User: The site on this Arabidopsis alpha/beta-hydrolase superfamily protein mixes hydrophobic side chains with acidic and basic ones, across helices, strands and loops. How can a nanobody cover the greasy parts while satisfying the polar ones?

The target is: MAASGSRNNRADEPGFVVQPKGEHRVIIVWLHDKDERSSDSLQFVEQLNLKNVKWICPSLVFPDSFIKGVGGLGMGAAVALHFATSCALNHYTINPRVVVGISGWLSNSGSLKRSIESASHGAPARAASQSIFITHGICDSVPHPCDCGEEAVLSLREAGFRDVKFTPFARFGPTTHENNRNVMVKSWLEEKLQLDVTIP

The starting nanobody is: QVQLAETGGGLVQPGGARTLSCAASESLSSNFIFGWYRQAPGKPRELVAEIFRRVTNTYGDSLKGRFTISRDNAANTVNLQMNNLAPEDTALYYCNAILLTEDGDTSYWGQGTQVTVSS

Structure prediction before any mutation:
């Protein structure tokens, strides 16, 4: 009957803001998985070491300022994808330029095309202006198998999202394959946002 | 042990079309990423397009809309359709297959097939 201390305490952790290296050009919101904290998001975005990006790593709530990107892992990825499609449907005044989903899913995949077609004018254009990268572990099984990433990509493309990339990755093993996933995300963001290249 | 054999290369006129085919020695499995790479003289090898299950990616703004990767499960091949070819597309084209496992990946390469776009 006692409340879960660890889960409730996560709601109290403050978010983090990572200041940009170099000229500030874009803001990206990075969402952690359920059972993680904003400090895990901080650790991830710092490992990317991207220039020109101000990162916002919230615990619970999106800031609604000048967001150019949104991304996350697991449940955070699902929230990011849902947010991106909601922006295309004009439920918010912003529309992200880049979206990154690692091992996530698209909960509205079955209805997305119809929703875009029936939405206010401009929804197809807003969808077409987003760039989306989805990557998923090849051996993920429960609760969210790799098929969820595939279904998300195909549903997004069918609904008119013109720039959607999907690449699976090997989930377990030495730290080098996590680095390969992170290198793919880093390189993709550098390309889509025209960021300065990180000098080793 | 997967063996890959490319066919379909050769000399082509600017603006022409060509389909490259990559035959695999075994049935294509769902855990393979198949890709086409190319290497022009004096340049590094670059990824052109890839396919994983039902999902394709084409890389490079100048290639999107012109190059399309596909699978033919009945023929056990992975194909690259190339349209509106230009001299800068001249390269040795390689088929690649990557088997993904939990512990990493294993990469298999074909010998390559030359595509030459004459001016």
């Amino acid at each position: 009957m006692a409340a879960s201390g660890s889960r409730n305490n996560r709601a109290d952790e403050p978010g983090f803001v990572v200041q940009p290296k170099g000229e500030h050009r874009v803001i990206i919101v990075w969402l952690h998985d359920k059972d993680e904290r904003s400090s895990d998001s901080l650790q991830f975005v710092e490992q990317l070491n991207l220039k020109n990006v101000k990162w916002i790593c919230p615990s619970l709530v999106f800031p609604d300022s000048f967001i150019k990107g949104v991304g996350g892992l697991g449940m955070g990825a699902a929230v990011a994808l849902h947010f991106a499609t909601s922006c295309a449907l004009n439920h918010y005044t912003i529309n992200p330029r880049v979206v990154v989903g690692i091992s996530g899913w698209l909960s509205n995949s079955g209805s997305l095309k119809r929703s875009i077609e029936s939405a206010s004018h401009g929804a197809p254009a807003r969808a077409a202006s987003q760039s989306i990268f989805i990557t998923h572990g090849i051996c993920d099984s429960v609760p969210h198998p790799c098929d969820c990433g595939e279904e998300a990509v195909l549903s997004l493309r069918e609904a008119g999202f013109r720039d959607v990339k999907f690449t699976p990755f090997a989930r377990f093993g030495p730290t080098t394959h996590e680095n390969n996933r992170n290198v793919m995300v880093k390189s993709w963001l550098e390309e889509k946002l025209q960021l300065d290249v990180t000098i080793p | 042990q997967v063996q890959l054999a490319e066919t379909g290369g050769g000399l082509v006129q600017p603006g022409g079309a060509r389909t490259l085919s990559c035959a695999a020695s075994e049935s294509l499995s769902s855990n393979f990423i198949f890709g086409w790479y190319r290497q022009a003289p004096g340049k590094p090898r670059e990824l052109v397009a890839e396919i994983f299950r039902r999902v394709t990616n084409t890389y490079g703004d100048s290639l999107k809309g012109r190059f399309t990767i596909s699978r033919d499960n009945a023929a056990n091949t992975v194909n690259l359709q190339m349209n509106n070819l230009a001299p800068e597309d001249t390269a040795l084209y390689y088929c690649n297959a990557i088997l993904l496992t939990e512990d990493g990946d294993t990469s298999y390469w074909g010998q390559g097939t030359q595509v030459t776009v004459s001016s």

Reply: We can judge replacements against the incumbent, the best design so far. All structures and outcomes here come from computation, not experiment. Numbering is sequential along each chain, not an antibody scheme, and every residue named from 138 upward is the target's.

User: The binder's CDR3 residue Thr101 grazes target Ile138, Cys139 and Ala170. Would T101S compromise the hold?

Reply: Unlikely; the predicted hold stays about the same, and the incumbent stands. Serine brushes Ala170, Phe172 and His177, suggesting that threonine's methyl group contributes little.

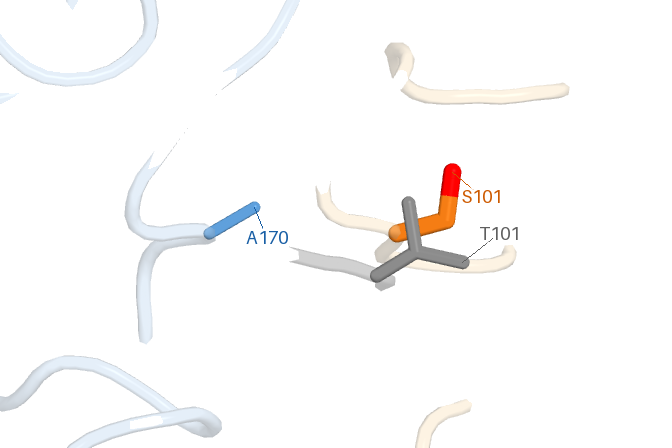
T101S near target Ala170, with the old side chain gray, the new one orange and target residues blue. Throughout, dashed lines are the polar contacts of just the one model drawn; the text follows the consensus of the predictions, so the two can differ.

User: In CDR2, Arg53 forms salt bridges with target Asp147 and Glu150, Arg54 rests on Leu154, and Asn57 hydrogen-bonds to Arg157 and the Phe166 backbone. What's the likely effect of R53H+R54K+N57W?

Reply: Likely a large loss in binding, with no reliable placement of the nanobody. Histidine is shorter than arginine and mostly neutral, so the salt bridges may suffer, though no single replacement can be blamed.

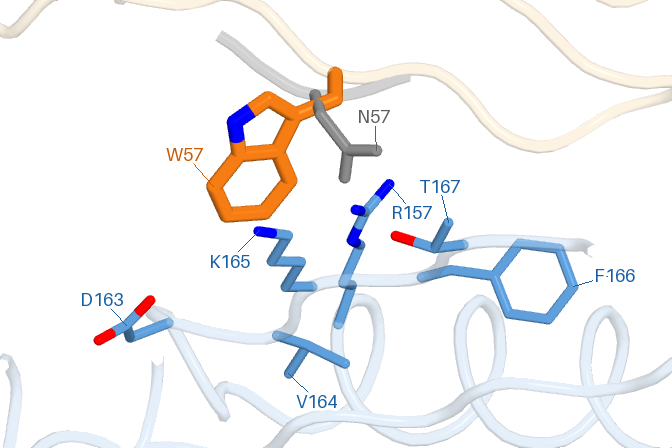
N57W with target Arg157 and the stretch from Asp163 to Thr167.

User: Binder Glu50 skims target Phe166 and Thr167, while Phe52 lies against Ile138, Cys146, Glu150, Phe166 and Pro168. Does E50L+F52L+R53Y strengthen or weaken the complex?

Reply: It is predicted to weaken it greatly, leaving the arrangement uncertain. Losing both a broad aromatic contact and the charge facing two target acids is a plausible cause.

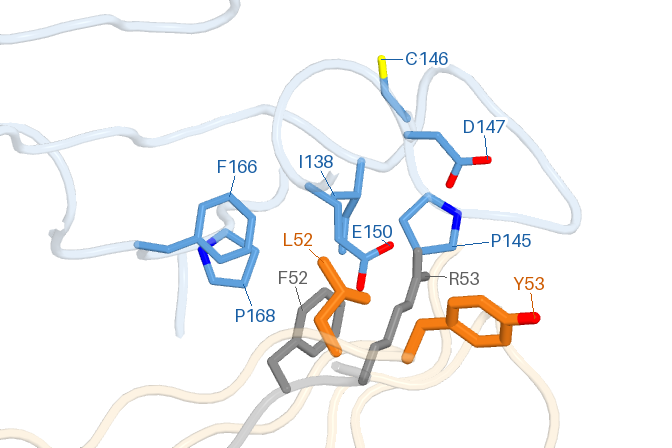
F52L and R53Y with target Ile138, Asp147, Glu150 and Phe166.

User: Binder Val55 touches target Glu150, Leu154 and Phe166, Thr56 makes a backbone hydrogen bond with Arg157, and Glu102 meets Cys139 and Phe172. Would V55S+T56R+N57L+E102F compromise the hold?

Reply: Yes, likely severely; no dependable binding geometry emerges. Serine offers less hydrophobic surface, and leucine's side chain cannot hydrogen-bond like Asn57's, so either may contribute.

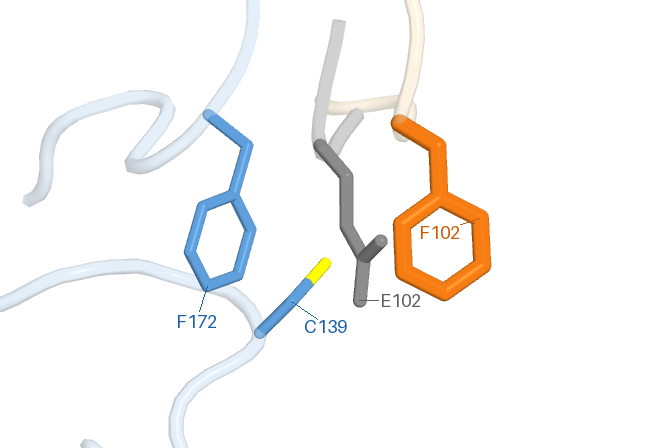
E102F laid onto the earlier pose, beside target Cys139 and Phe172.

User: What's the likely effect of R54K alone, where the arginine leans on target Leu154?

Reply: Likely no real change, so the incumbent stays. Lysine keeps the charge and only grazes Leu154. That contact seems minor, which points to the other replacements in R53H+R54K+N57W.

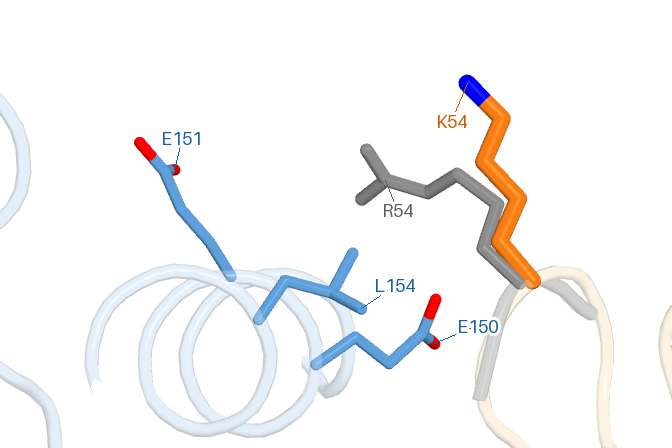
R54K near target Glu150, Glu151 and Leu154.

User: Binder Asp103 lightly touches target Phe172, Gly173 and Pro174. Does E50L+N57Y+D103T, which also revisits the peripheral Glu50 and hydrogen-bonding Asn57, strengthen or weaken the complex?

Reply: It weakens it sharply in the prediction. Leu50 has no lasting contact, Thr103 skims Phe172, and Tyr57 rests on Lys165 without asparagine's hydrogen bonds. Glu102 also lets go of Phe172. A new salt bridge from binder Lys64 to Asp163 apparently cannot compensate.

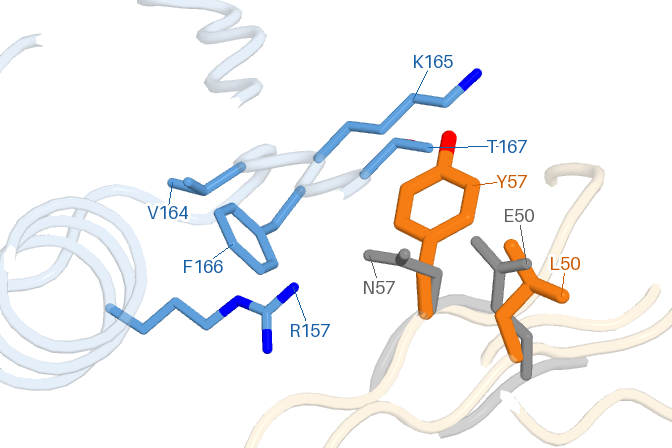
N57Y and E50L with target Arg157, Lys165, Phe166 and Thr167.

User: Binder Glu102 sits against target Cys139 and Phe172, pairing backbones with the latter. Would E102R compromise the hold?

Reply: Unlikely; the hold would probably tighten, and this becomes the incumbent. Arginine makes the same contacts, so they don't explain the gain.

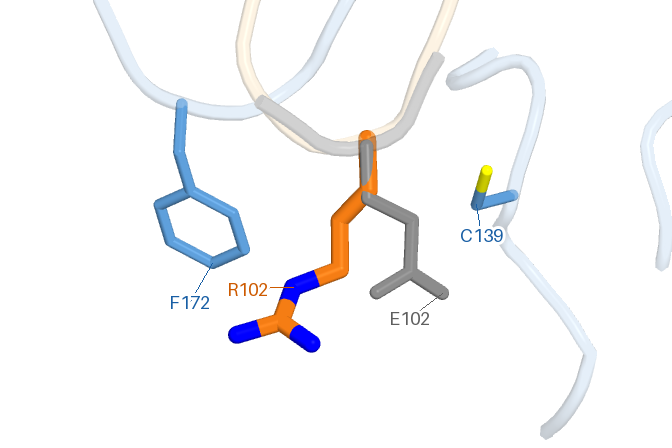
E102R beside target Cys139 and Phe172.

User: Binder Ser29 has no regular contact, Ile33 touches target Pro168, and Arg102 and Gly104 both pair with the Phe172 backbone. What's the likely effect of S29F+I33A+R102G+G104S?

Reply: Likely a large loss in binding. Phe29, Ala33 and Ser104 make no lasting contacts, and Gly102 only brushes the target loop. CDR2 gains backbone hydrogen bonds to Glu150, but Arg53 loses Asp147. Trimming two packing side chains may unseat the binder.

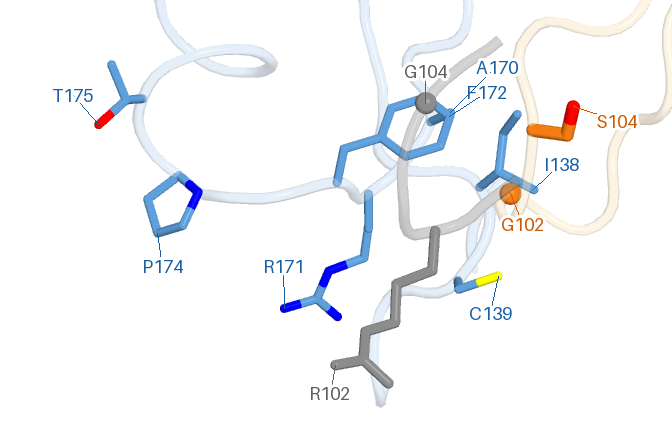
R102G and G104S near target Cys139, Arg171 and Phe172.

User: Binder Leu100 covers target Ile138 and Pro168 alongside Phe52, with Asp103 and Gly104 by Phe172. Does F52M+L100D+D103L+G104M strengthen or weaken the complex?

Reply: It is expected to weaken it greatly, and the docking is unresolved. Aspartate would put a charge against hydrophobic surface, and methionine lacks phenylalanine's flat face; both are suspects.

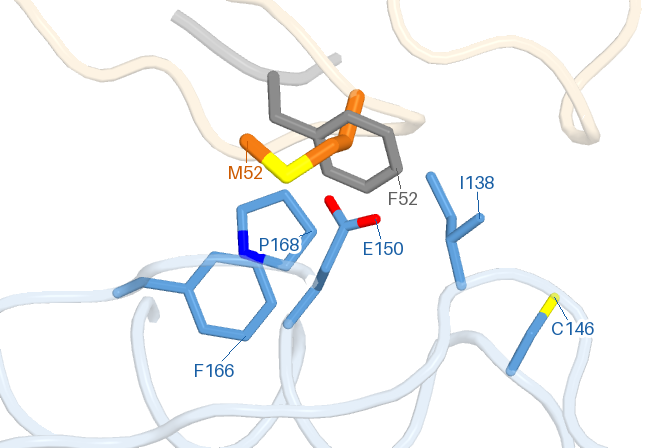
F52M among target Ile138, Cys146, Glu150, Phe166 and Pro168.

User: Binder Asp105 touches target Thr175 and hydrogen-bonds to Thr176 and Asn179. Val55 rests on the helix, Asn57 bonds to Arg157 and Phe166, and Arg102 meets Phe172. Would V55I+N57H+R102E+D105L compromise the hold?

Reply: Unlikely; the predicted hold tightens, giving a new incumbent. Ile55 additionally reaches Val153, His57 preserves both hydrogen bonds, the restored Glu102 adds backbone pairing with Arg171, and Leu105 settles on His177. Extra hydrophobic contact may outweigh the aspartate's lost bonds, but the credit is shared.

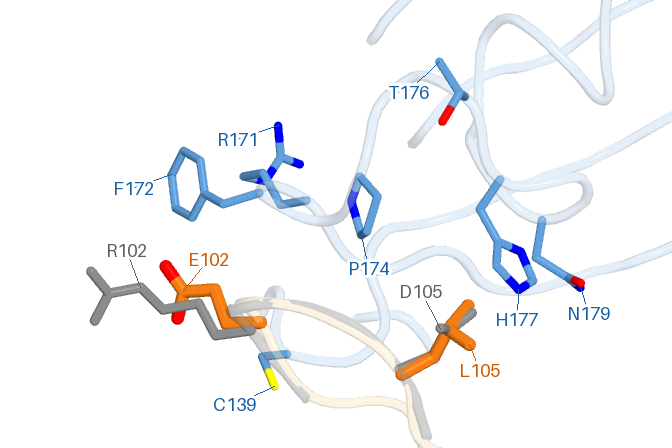
R102E and D105L with target Arg171, Phe172, His177 and Asn179.

User: Binder Ile55 now contacts target Glu150, Val153, Leu154 and Phe166. What's the likely effect of I55Y?

Reply: Likely a loss in binding. Tyrosine leaves Glu150 and Leu154, reaches Arg157 and Lys165, and hydrogen-bonds to the Phe166 backbone while His57 loses that bond. The larger ring seems to compete with its neighbor.

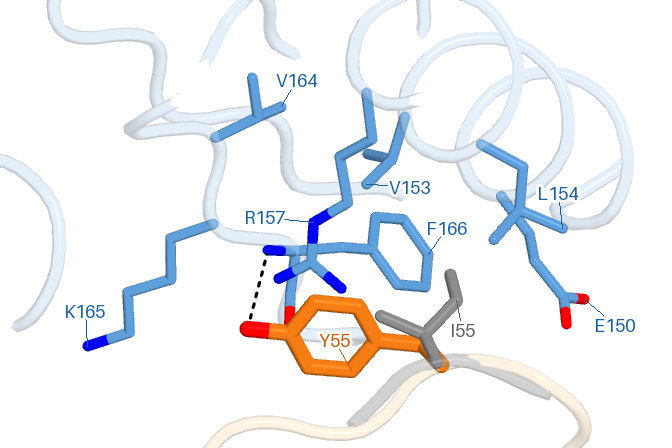
I55Y with target Val153, Arg157, Lys165 and Phe166.

User: Binder Thr58 has no regular contact, Asp103 grazes target Phe172 and Gly173, and Gly104 brushes Ala170, Gly173 and Pro174. Does T58D+D103Y+G104S strengthen or weaken the complex?

Reply: It strengthens it in the prediction, and all three carry forward. Asp58 stays off the target and Ser104 barely engages, while Tyr103 lies against Phe172. That aromatic contact is the likeliest reason, though it is not tested alone.

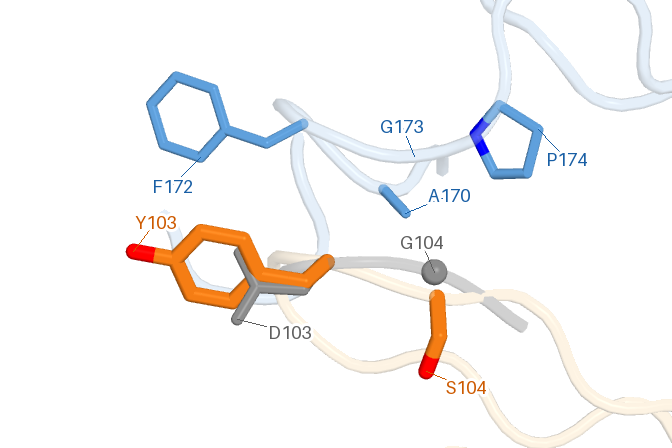
D103Y and G104S beside target Ala170, Phe172, Gly173 and Pro174.

User: Binder Leu100 sits on target Ile138, Pro168 and Phe169, whereas Phe34 and Ser107 make no lasting contact. Would F34Y+L100Y+S107D compromise the hold?

Reply: Yes, likely compromising it. Tyr100 keeps leucine's partners and the other two remain uninvolved, but Glu102 loses its packing on Phe172, and Leu105 leaves His177. The bulkier ring may nudge CDR3 aside.

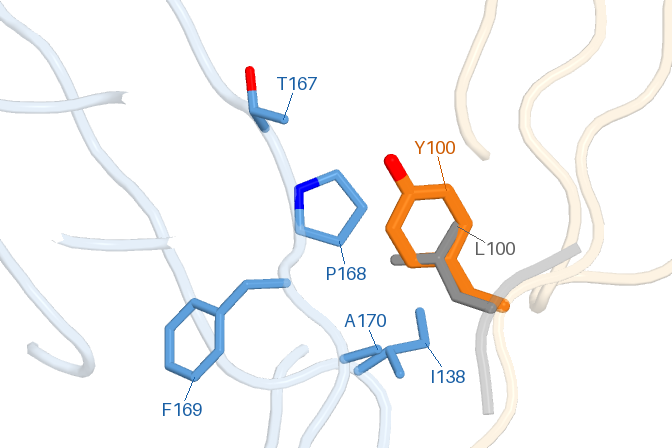
L100Y against target Ile138, Pro168 and Phe169.

User: Binder Phe52 and Leu100 share target Ile138 and Pro168, Arg53 bridges the two acids, and Ser104 skims Ala170 and Gly173. What's the likely effect of F52P+R53Y+L100F+S104Y?

Reply: Likely a large loss in binding, without a trustworthy placement. The central ring and the salt bridges again go together, and proline could also distort CDR2.

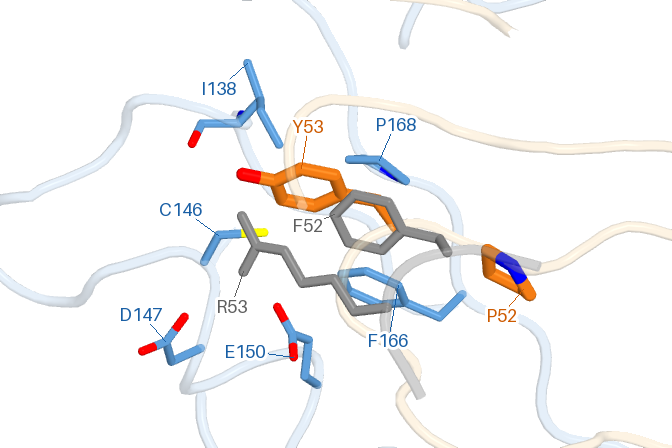
R53Y and F52P laid onto the earlier pose, near target Asp147, Glu150 and Phe166.

User: Does F52I+H57E+L100V+E102Y strengthen or weaken the complex? It alters both residues covering target Ile138 and Pro168, the histidine bonded to Arg157 and Phe166, and the glutamate paired with Arg171 and Phe172.

Reply: The modelled complex weakens greatly, and the binder shifts. Ile52 keeps only Ile138 and Pro168, Val100 only Ile138, and Glu57 disengages. Tyr102 touches Cys139 and Arg171 without backbone pairing. Smaller side chains probably underfill the hydrophobic patch.

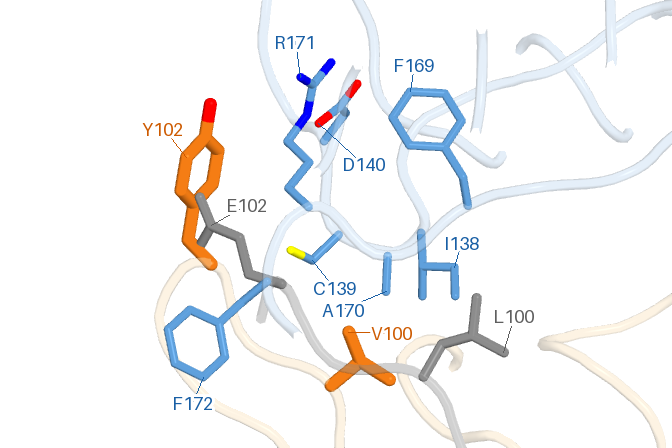
E102Y and L100V with target Ile138, Cys139, Arg171 and Phe172.

User: In CDR3, Leu100 covers the hydrophobic patch, Tyr103 meets target Phe172, and Leu105 touches Ala170, His177 and Asn179. Would L100A+Y103F+L105P compromise the hold?

Reply: Yes, likely severely. Ala100 hardly reaches the patch, Phe103 moves to Thr176 and His177, and Pro105 loses contact. Removing both leucines probably lets the loop rearrange.

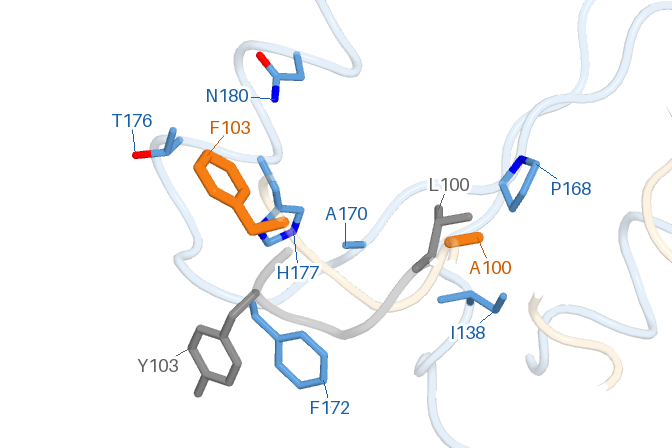
Y103F and L100A near target Ile138, Phe172 and His177, with the old binder laid onto the new pose.

User: What's the likely effect of F52Y+H57K+E102F+L105F, which changes the ring on target Phe166, the histidine bonded to Arg157, and the residues on Phe172 and His177?

Reply: Likely a large loss in binding, with no convincing arrangement. Lysine could repel target Arg157 and Lys165, and tyrosine's hydroxyl may fit poorly, but the causes cannot be separated.

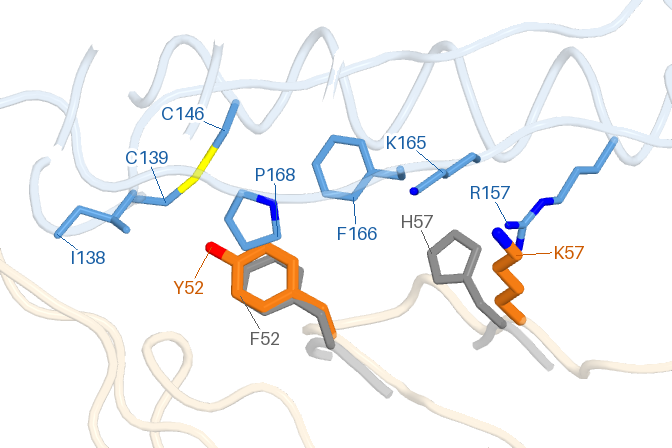
F52Y and H57K with target Ile138, Arg157, Lys165 and Phe166.

User: Which design comes out best, and what does this target want?

Reply: The best carries V55I+N57H+T58D+D103Y+G104S+D105L. It is predicted to bind far better than the start, with a confidently modelled interface.

Its sequence is: QVQLAETGGGLVQPGGARTLSCAASESLSSNFIFGWYRQAPGKPRELVAEIFRRITHDYGDSLKGRFTISRDNAANTVNLQMNNLAPEDTALYYCNAILLTEYSLTSYWGQGTQVTVSS

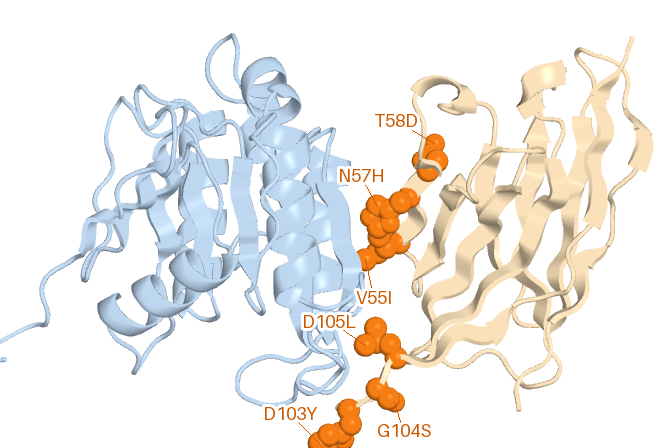
The final complex, target pale blue and binder pale orange, with side chains that differ from the start as orange spheres.

The predictions favor a hydrophobic center: binder Phe52 across target Ile138, Phe166 and Pro168, with Leu100 beside it and Asn31 and Ile33 at the rim. They favor Arg53 facing Asp147 and Glu150, an aliphatic residue such as isoleucine at 55, and histidine or asparagine at 57 to bond with Arg157 and the Phe166 backbone. In CDR3, they favor glutamate or arginine at 102, pairing backbones with Phe172, plus Tyr103 on that ring and Leu105 against His177. Binder positions 54 and 101 tolerate conservative replacements.

They disfavor tyrosine at 55 and, on evidence from combined replacements only, changing Phe52 or Arg53, resizing Leu100, or placing a charged, aliphatic or large aromatic side chain at 57.